# A nanobody against a Bacteroides cAMP-binding protein

The target is a cAMP-binding protein from Bacteroides reticulotermitis, possibly just one domain of it, and the binder is a nanobody.

Target sequence: MDTFNRFMRREEYDVLCAFIKEHGILKEYKKEAYFIAMGAHACKLGIVLKGCFRYYTYDAEGRNSTITYGFVGDVVSSYSCMMMNCPSVVCIDALDDSEVIEITYSQLMELYQEYPQLRAVIAEVLLLQRWKENIEIKSGSLHGRYQSLKERCPRIEQLISQKEIASFLGITPEYFSNLRKKLTLEEAKDIS

Starting nanobody: EVQLVESGGGVVQPGGSLRLSCAASGSLDNVVIAAWYRQAPGKQRELVALITQGGVTHSADSVKGRFTISRVNAKDTVYLQMNSLRPEDTALYYCYMVEQEENSATHYWGQGTLVTVSS

Structure prediction before any mutation:
Amino acid sequence: MDTFNRFMRREEYDVLCAFIKEHGILKEYKKEAYFIAMGAHACKLGIVLKGCFRYYTYDAEGRNSTITYGFVGDVVSSYSCMMMNCPSVVCIDALDDSEVIEITYSQLMELYQEYPQLRAVIAEVLLLQRWKENIEIKSGSLHGRYQSLKERCPRIEQLISQKEIASFLGITPEYFSNLRKKLTLEEAKDIS
Amino acid sequence: EVQLVESGGGVVQPGGSLRLSCAASGSLDNVVIAAWYRQAPGKQRELVALITQGGVTHSADSVKGRFTISRVNAKDTVYLQMNSLRPEDTALYYCYMVEQEENSATHYWGQGTLVTVSS
Repeated sequence: MDTFNRFMRREEYDVLCAFIKEHGILKEYKKEAYFIAMGAHACKLGIVLKGCFRYYTYDAEGRNSTITYGFVGDVVSSYSCMMMNCPSVVCIDALDDSEVIEITYSQLMELYQEYPQLRAVIAEVLLLQRWKENIEIKSGSLHGRYQSLKERCPRIEQLISQKEIASFLGITPEYFSNLRKKLTLEEAKDIS
Repeated sequence: EVQLVESGGGVVQPGGSLRLSCAASGSLDNVVIAAWYRQAPGKQRELVALITQGGVTHSADSVKGRFTISRVNAKDTVYLQMNSLRPEDTALYYCYMVEQEENSATHYWGQGTLVTVSS
């Protein structure tokens, strides 16, 4: 749920990322391996160096429902559940062979003990990001949400399936295909 | 070479009960997710219920209150208790488990056990 998106960045995000890079340990994840499974207690976070991760839950029909992604440069974490000491409400799995530089919860708490304002600002940044995402879903267009996703990952359609992207957007794969055709035609007109 | 073996399927009248079980043919160490899926003819496979290593369960809305998933971690056995069965529950039921090693996962699927609910 709480994804550290580098495109919502503040100086405090860079401080956290630098700490992770300096003190973290490189871990590899094969495609379909779990960073965390739903119901487990999170005790780590990391920066994605290669590949990508999916945050998902299950919809009312029992299908995987993609909540968001962690792309290269993002922090991957079930952060709020970890900080609140409750079981993760999502699964986070690798959609491709991935590499993460990871720190433990204990290391994060050591950082926050030395820099208590960093913890507070990170929480505020995540809250603001949450509001912006909610507003986009409630008040934005589907086209705008798709463009925002492409800005986060320009190669998104080369890395993950159209079915997964459609799941993230909350639409059918057929509707997504039609959306892509419409946008391609509009781009061709603009080039003329 | 580990295989998942389902049992407990069969024919039952509406309102009846069945208990499905699934056992691994060998020992699995770190099963992070275990689940039951089902597939009716002409439909896509759908999640029925899952249980995590931590004991958290999730069920599809269509079966909530009627089906209960459980597991015995020491024996790598997963159960699905199905109560108040309806004709629309007729499907092939598959056991599914994910074993996570340090940096990789192995996904296991059973062959399926048929559940038929008819009068």

Residues are numbered sequentially along each chain, not by an antibody scheme. All structures and binding effects here come from a computer model, not from measurement.

The starting design sits mostly against the target's loops. Its CDR3 follows the stretch from target Lys30 to Tyr34, with Asn103, His107 and Gln100 hydrogen bonding to the backbone. Ile33 of CDR1 and Val98 of CDR3 lean on the target's Tyr34. In CDR2, Thr52 and Val56 meet target Met38 and Gly39, while Leu50 and His58 rest on target Tyr58. The framework joins in through Leu47 and Asp61, which form backbone hydrogen bonds with target Gly62 and Ala60, respectively.

Each round mutates the current lead, initially this starting design, and is compared with it.

## CDR3 and CDR2 along the target's loops

Round 1 changes Ala105 to Phe and His107 to Asp, both in CDR3, and predicted affinity decreases. In the current lead, Ala105 sits against the target's Ala33, and His107 lies on target Glu32 and hydrogen bonds to its backbone. The variant cannot be placed reliably, so its contacts are unknown. A phenyl ring may be too large for the alanine's spot, and aspartate may be repelled by the glutamate, but the pair does not separate these possibilities. Neither mutation is kept.

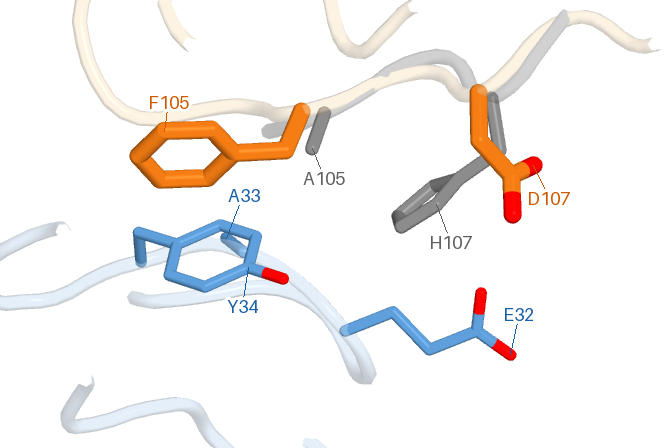
Ala105 to Phe and His107 to Asp, laid onto the earlier pose near target Glu32, Ala33 and Tyr34, with old side chains gray, new ones orange and target residues blue. Dashes in these pictures mark polar contacts in a single prediction; the text counts only contacts that most of the models share.

In round 2, Val56 to Ile in CDR2 leaves predicted affinity about the same. Valine touches the target's Gly39, and the longer isoleucine also reaches Met38. Elsewhere, the binder's Ala105 loses contact with target Ala33, so the gain may be offset. Val56 stays.

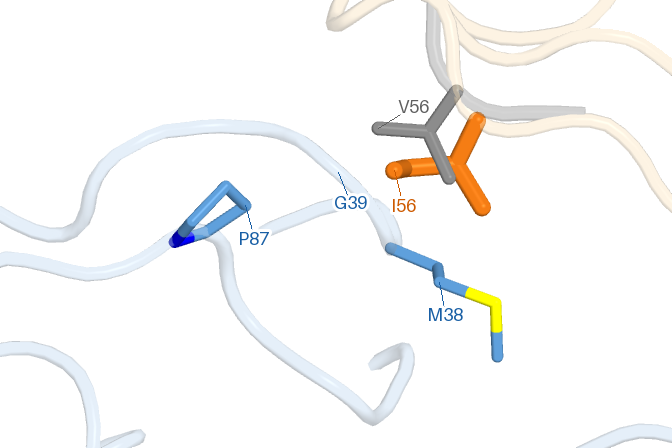
Val56 to Ile, with target Met38, Gly39 and Pro87.

Round 3 combines Thr52 to Ser with His58 to Lys in CDR2, and predicted affinity increases. Threonine lies against the target's Met38, whereas serine, a methyl group smaller, lies against Gly39. Histidine rests on target Tyr58, while lysine only grazes Met38, Thr57 and Tyr58. A smaller residue and a more flexible one may let CDR2 settle more comfortably, though the contacts show no obvious gain and neither mutation can be credited alone. Both enter the current lead.

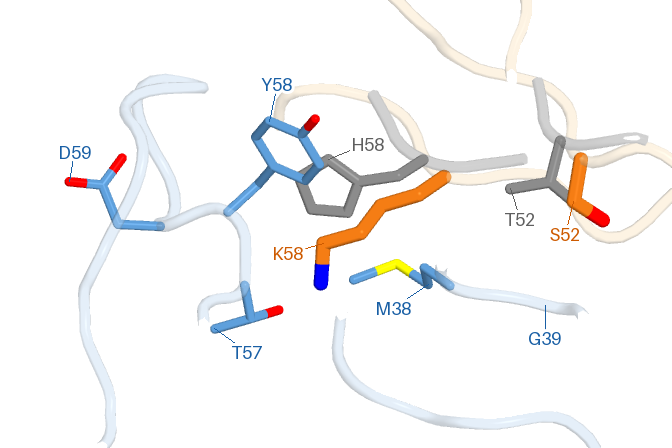
Thr52 to Ser and His58 to Lys, with target Met38, Gly39, Thr57, Tyr58 and Asp59.

Predicted affinity decreases sharply in round 4, which changes Ser52 to Leu in CDR2 and Ser104 to Leu in CDR3. The serines touch target Gly39 and Lys30, respectively, and with the leucines the model finds no dependable arrangement. A side chain lying against glycine is close to the target's backbone, so added bulk at binder position 52 is a plausible problem. The other leucine could also contribute, and both serines remain.

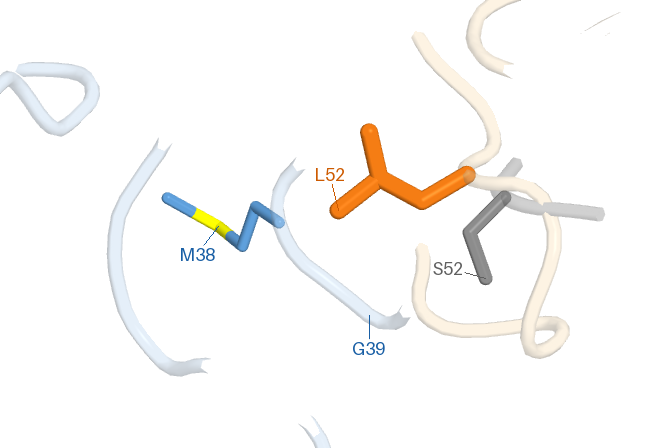
Ser52 to Leu, beside target Met38 and Gly39.

## Around the target's Tyr34 and Lys30

Round 5 makes a single mutation in CDR3, Gln100 to Phe, and predicted affinity decreases steeply. Glutamine both lies against the target's Tyr34 and hydrogen bonds to its backbone. The variant's pose is too uncertain to read, but phenylalanine has no polar group in its side chain and needs more room. Pairing an aromatic ring with a tyrosine can look attractive, yet here it probably sacrifices a useful hydrogen bond. Gln100 is retained.

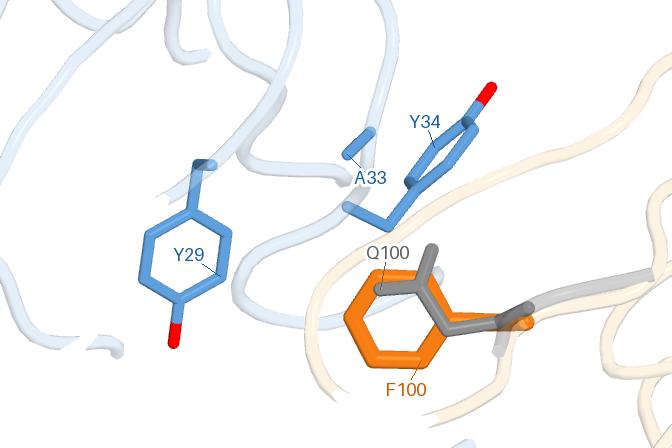
Gln100 to Phe, laid onto the earlier pose near target Tyr29, Ala33 and Tyr34.

With Ile33 to Thr in CDR1 and Lys58 to Arg in CDR2, round 6 brings a large decrease in predicted affinity. Isoleucine covers the target's Tyr34 and Ala37, and lysine brushes target Met38, Thr57 and Tyr58. No trustworthy pose emerges for the variant. Threonine offers less nonpolar surface, while arginine keeps the charge but has a broader tip. Either could be responsible, and the current lead is unchanged.

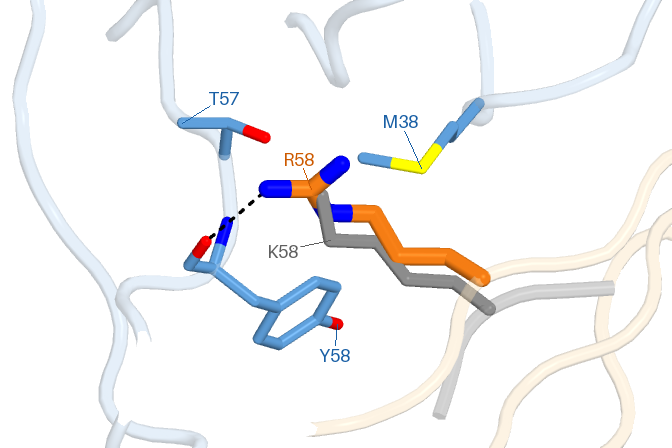
Lys58 to Arg, with target Met38, Thr57 and Tyr58.

Round 7 tries Ser104 to Val in CDR3, and predicted affinity holds roughly steady. Serine rests on the target's Lys30, whereas valine makes only glancing contact with Lys30 and Ala33. The position evidently tolerates a small hydrophobic residue, which hints that position 52 was the larger problem in round 4, although valine is not leucine. Ser104 stays.

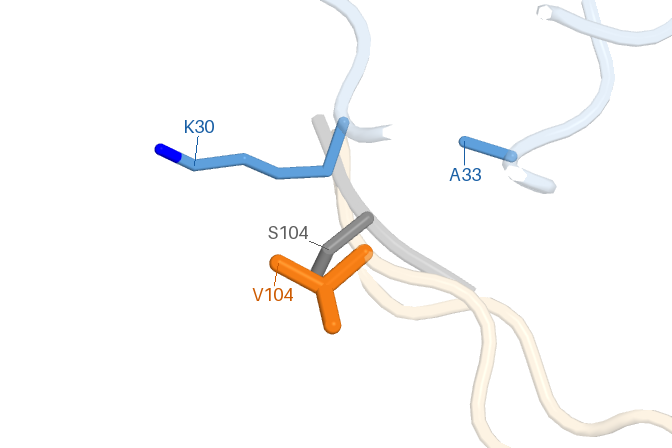
Ser104 to Val, near target Lys30 and Ala33.

Val32 to Ile, a CDR1 mutation, increases predicted affinity in round 8. Valine contacts the target's Ala37, and isoleucine keeps that contact while extending to Tyr34. The extra carbon probably fills out the hydrophobic cluster that the binder's Ile33 and Val98 form around this tyrosine. The same substitution made little difference at position 56, so the value of added size depends on its surroundings. Ile32 is carried forward.

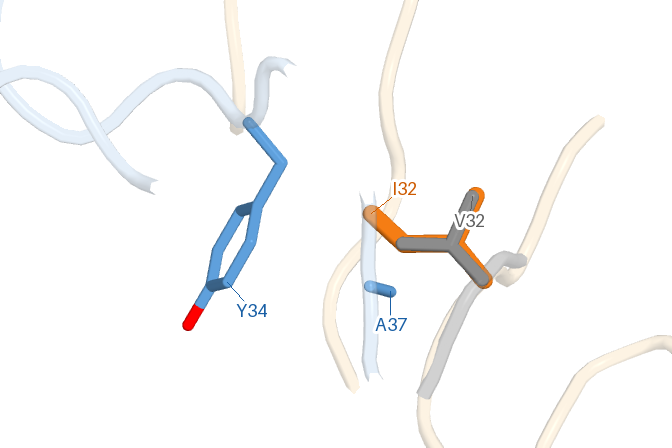
Val32 to Ile, with target Tyr34 and Ala37.

In round 9, Asn103 to Gly in CDR3 increases predicted affinity. Asparagine touches the target's Glu28 and Tyr29 and hydrogen bonds to the backbone of Glu28. Glycine gives up those contacts but preserves the backbone-to-backbone hydrogen bond with target Lys30. Meanwhile, Glu46 in the binder's framework gains contact with target Glu61 and Gly62. Glycine's conformational freedom may relax the loop and let the whole nanobody seat better, outweighing the side chain's loss. This variant becomes the current lead.

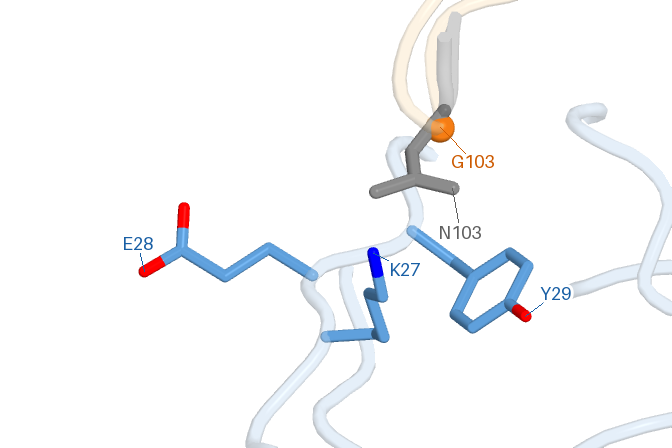
Asn103 to Gly, beside target Lys27, Glu28 and Tyr29.

## CDR1 and the patches on the target's tyrosines

Round 10 changes Ala34 to Ser in the binder's CDR1, with essentially no change in predicted affinity. Neither residue makes a consistent contact with the target, so the added hydroxyl appears to have nothing to engage across the interface. The alanine is kept.

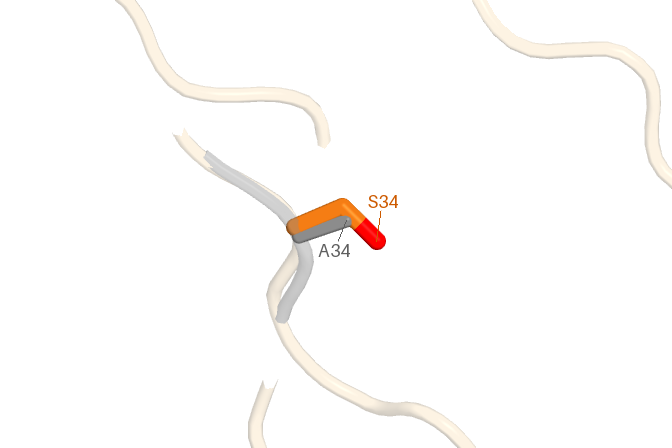
Binder Ala34 to Ser, with no target residue close enough to be drawn.

Round 11 pairs Leu50 to Gln in CDR2 with Val98 to Gln in CDR3, and predicted affinity decreases greatly. Leucine sits on the target's Tyr58 and valine on its Tyr34, while the variant has no convincing docked position. Burying an amide is costly unless it finds hydrogen-bond partners, so replacing hydrophobic cover on these rings is a likely cause. The share of each mutation is unknown, and both are dropped.

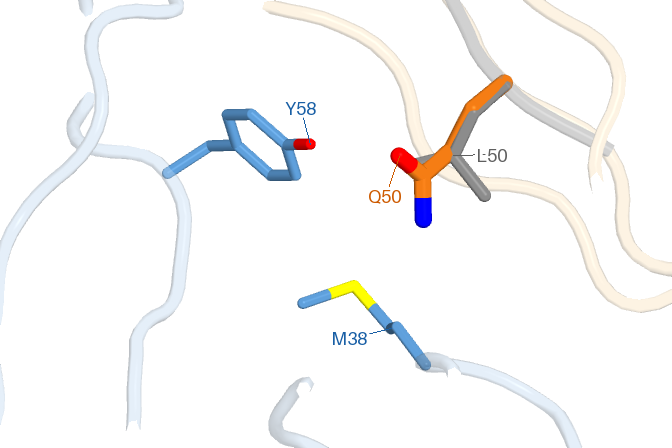
Leu50 to Gln, laid onto the earlier pose near target Met38 and Tyr58.

A large decrease in predicted affinity follows Ile32 to Phe and Gln100 to Glu in round 12. In the current lead, both residues contact the target's Tyr34, and Gln100 also touches Ala33 and hydrogen bonds to the Tyr34 backbone. The model cannot settle on a pose for the variant. Phenylalanine may overfill the space that isoleucine suits. Glutamate keeps glutamine's shape but adds a charge and cannot donate a hydrogen bond. Either explanation is possible, and neither mutation is adopted.

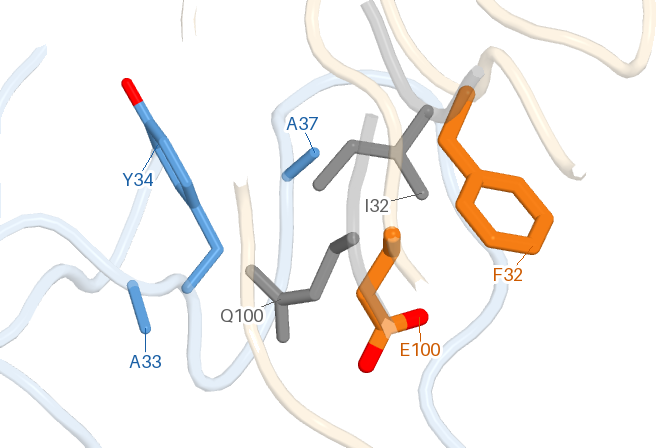
Ile32 to Phe and Gln100 to Glu, laid onto the earlier pose near target Ala33, Tyr34 and Ala37.

Round 13 combines Ile32 to Thr with Ser52 to Leu, and predicted affinity decreases markedly. Isoleucine normally meets the target's Tyr34 and serine its Gly39, but the variant's placement is unreliable. Threonine would thin the hydrophobic cluster, and leucine could crowd the target's backbone. Leu52 also appears in round 4, which strengthens the suspicion without isolating it. The current lead stands.

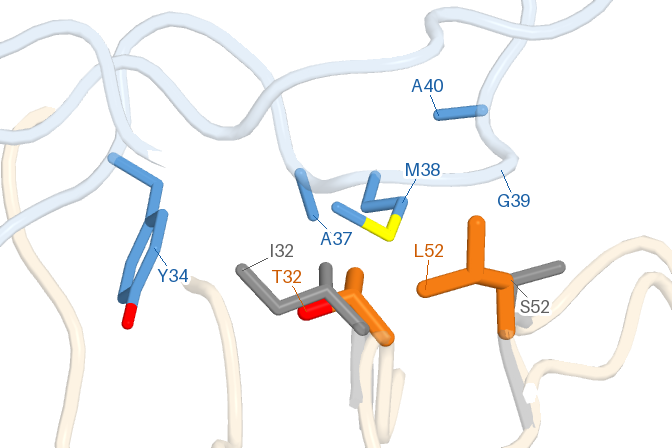
Ser52 to Leu and Ile32 to Thr, with target Tyr34, Ala37, Met38, Gly39 and Ala40.

## CDR2 beside the target's Met38 and Gly39

In round 14, Ser52 to Asp alone decreases predicted affinity by a wide margin. Serine touches the target's Gly39, and aspartate touches Met38 as well. The binder's Gln53 and Gly54 gain backbone hydrogen bonds to target Met38 and Gly39, respectively, and Gln53 reaches target Ala40. However, binder Ile33 loses target Ala37, and binder Glu46 loses target Glu61 and Gly62. The larger, charged side chain seems to shift the nanobody, so that local gains come at a cost elsewhere. Serine remains.

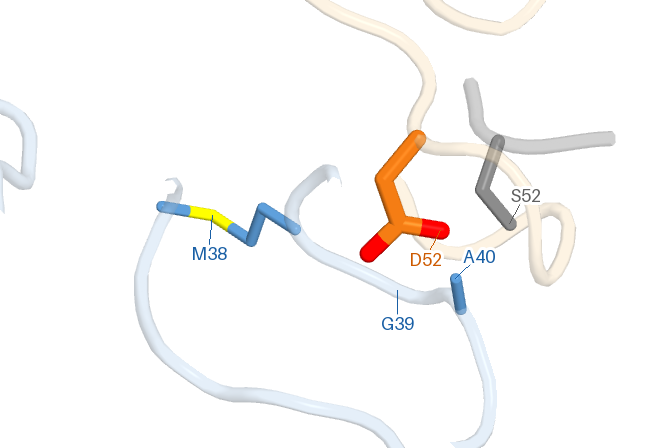
Ser52 to Asp, with target Met38, Gly39 and Ala40.

Round 15 restores two starting residues, Ser52 to Thr and Gly103 to Asn, and predicted affinity decreases. Threonine trades serine's contact with target Gly39 for contact with Met38 and a hydrogen bond to its backbone. Asparagine touches target Glu28 and, like glycine, keeps the backbone bond to Lys30. Yet binder Glu46 again loses target Glu61 and Gly62, and binder Val56 loses target Pro87. This mirrors round 9, so Asn103 may account for the decrease, leaving threonine's share unclear. Neither reversal is kept.

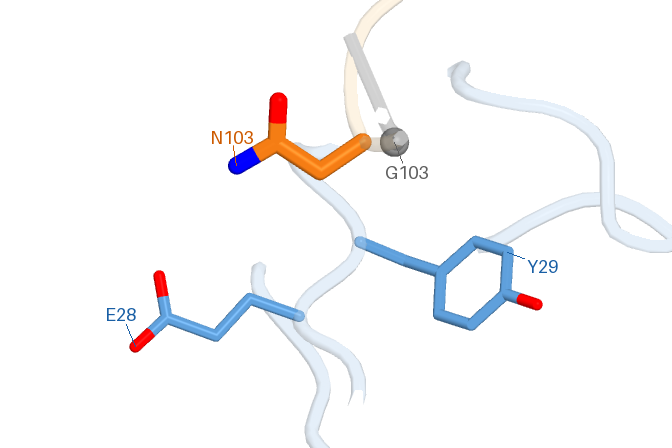
Gly103 to Asn, beside target Glu28 and Tyr29.

## The interface as a whole

The best design is the one from round 9, carrying Val32 to Ile, Thr52 to Ser, His58 to Lys and Asn103 to Gly. Its predicted affinity is far higher than the starting design's, and its interface is modelled with confidence.

Final nanobody: EVQLVESGGGVVQPGGSLRLSCAASGSLDNVIIAAWYRQAPGKQRELVALISQGGVTKSADSVKGRFTISRVNAKDTVYLQMNSLRPEDTALYYCYMVEQEEGSATHYWGQGTLVTVSS

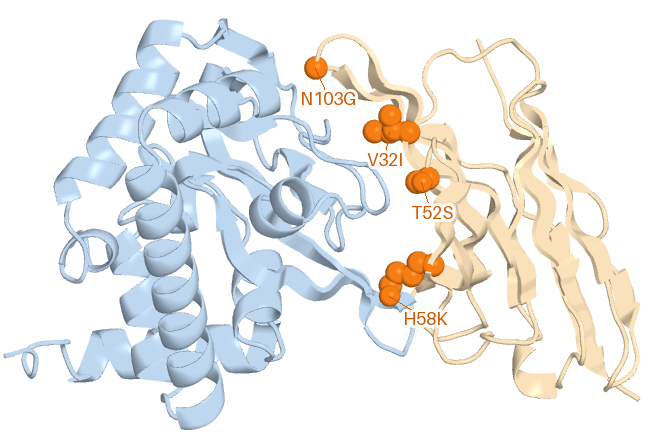
The whole final complex, with the target pale blue, the binder pale orange and side chains that differ from the start as orange spheres.

The predictions favor aliphatic cover on the target's tyrosines: binder Ile32, Ile33 and Val98 around Tyr34, and binder Leu47 and Leu50 on Tyr58. Only the benefit of Ile32 is shown by a single mutation. They also favor a neutral hydrogen-bonding side chain, glutamine, at binder position 100, and glycine at 103, whose backbone pairs with target Lys30. Against target Gly39, a small, uncharged Ser52 does best, introduced together with Lys58. The binder's Ala105 and His107 complete the CDR3 contact, and the backbones of its Leu47 and Asp61 hold the target loop from Ala60 to Gly62. Binder positions 34, 56 and 104 accept conservative or small replacements with little effect.

The clearest things to avoid are Phe at binder position 100 and Asp at 52. Paired mutations also argue, less firmly, against Leu at 52, polar replacements in the hydrophobic patches, aromatic rings at 32 or 105, and acids at 100 or 107. Overall, the predictions favor side chains that fit while preserving the whole pose, even over those that add local hydrogen bonds.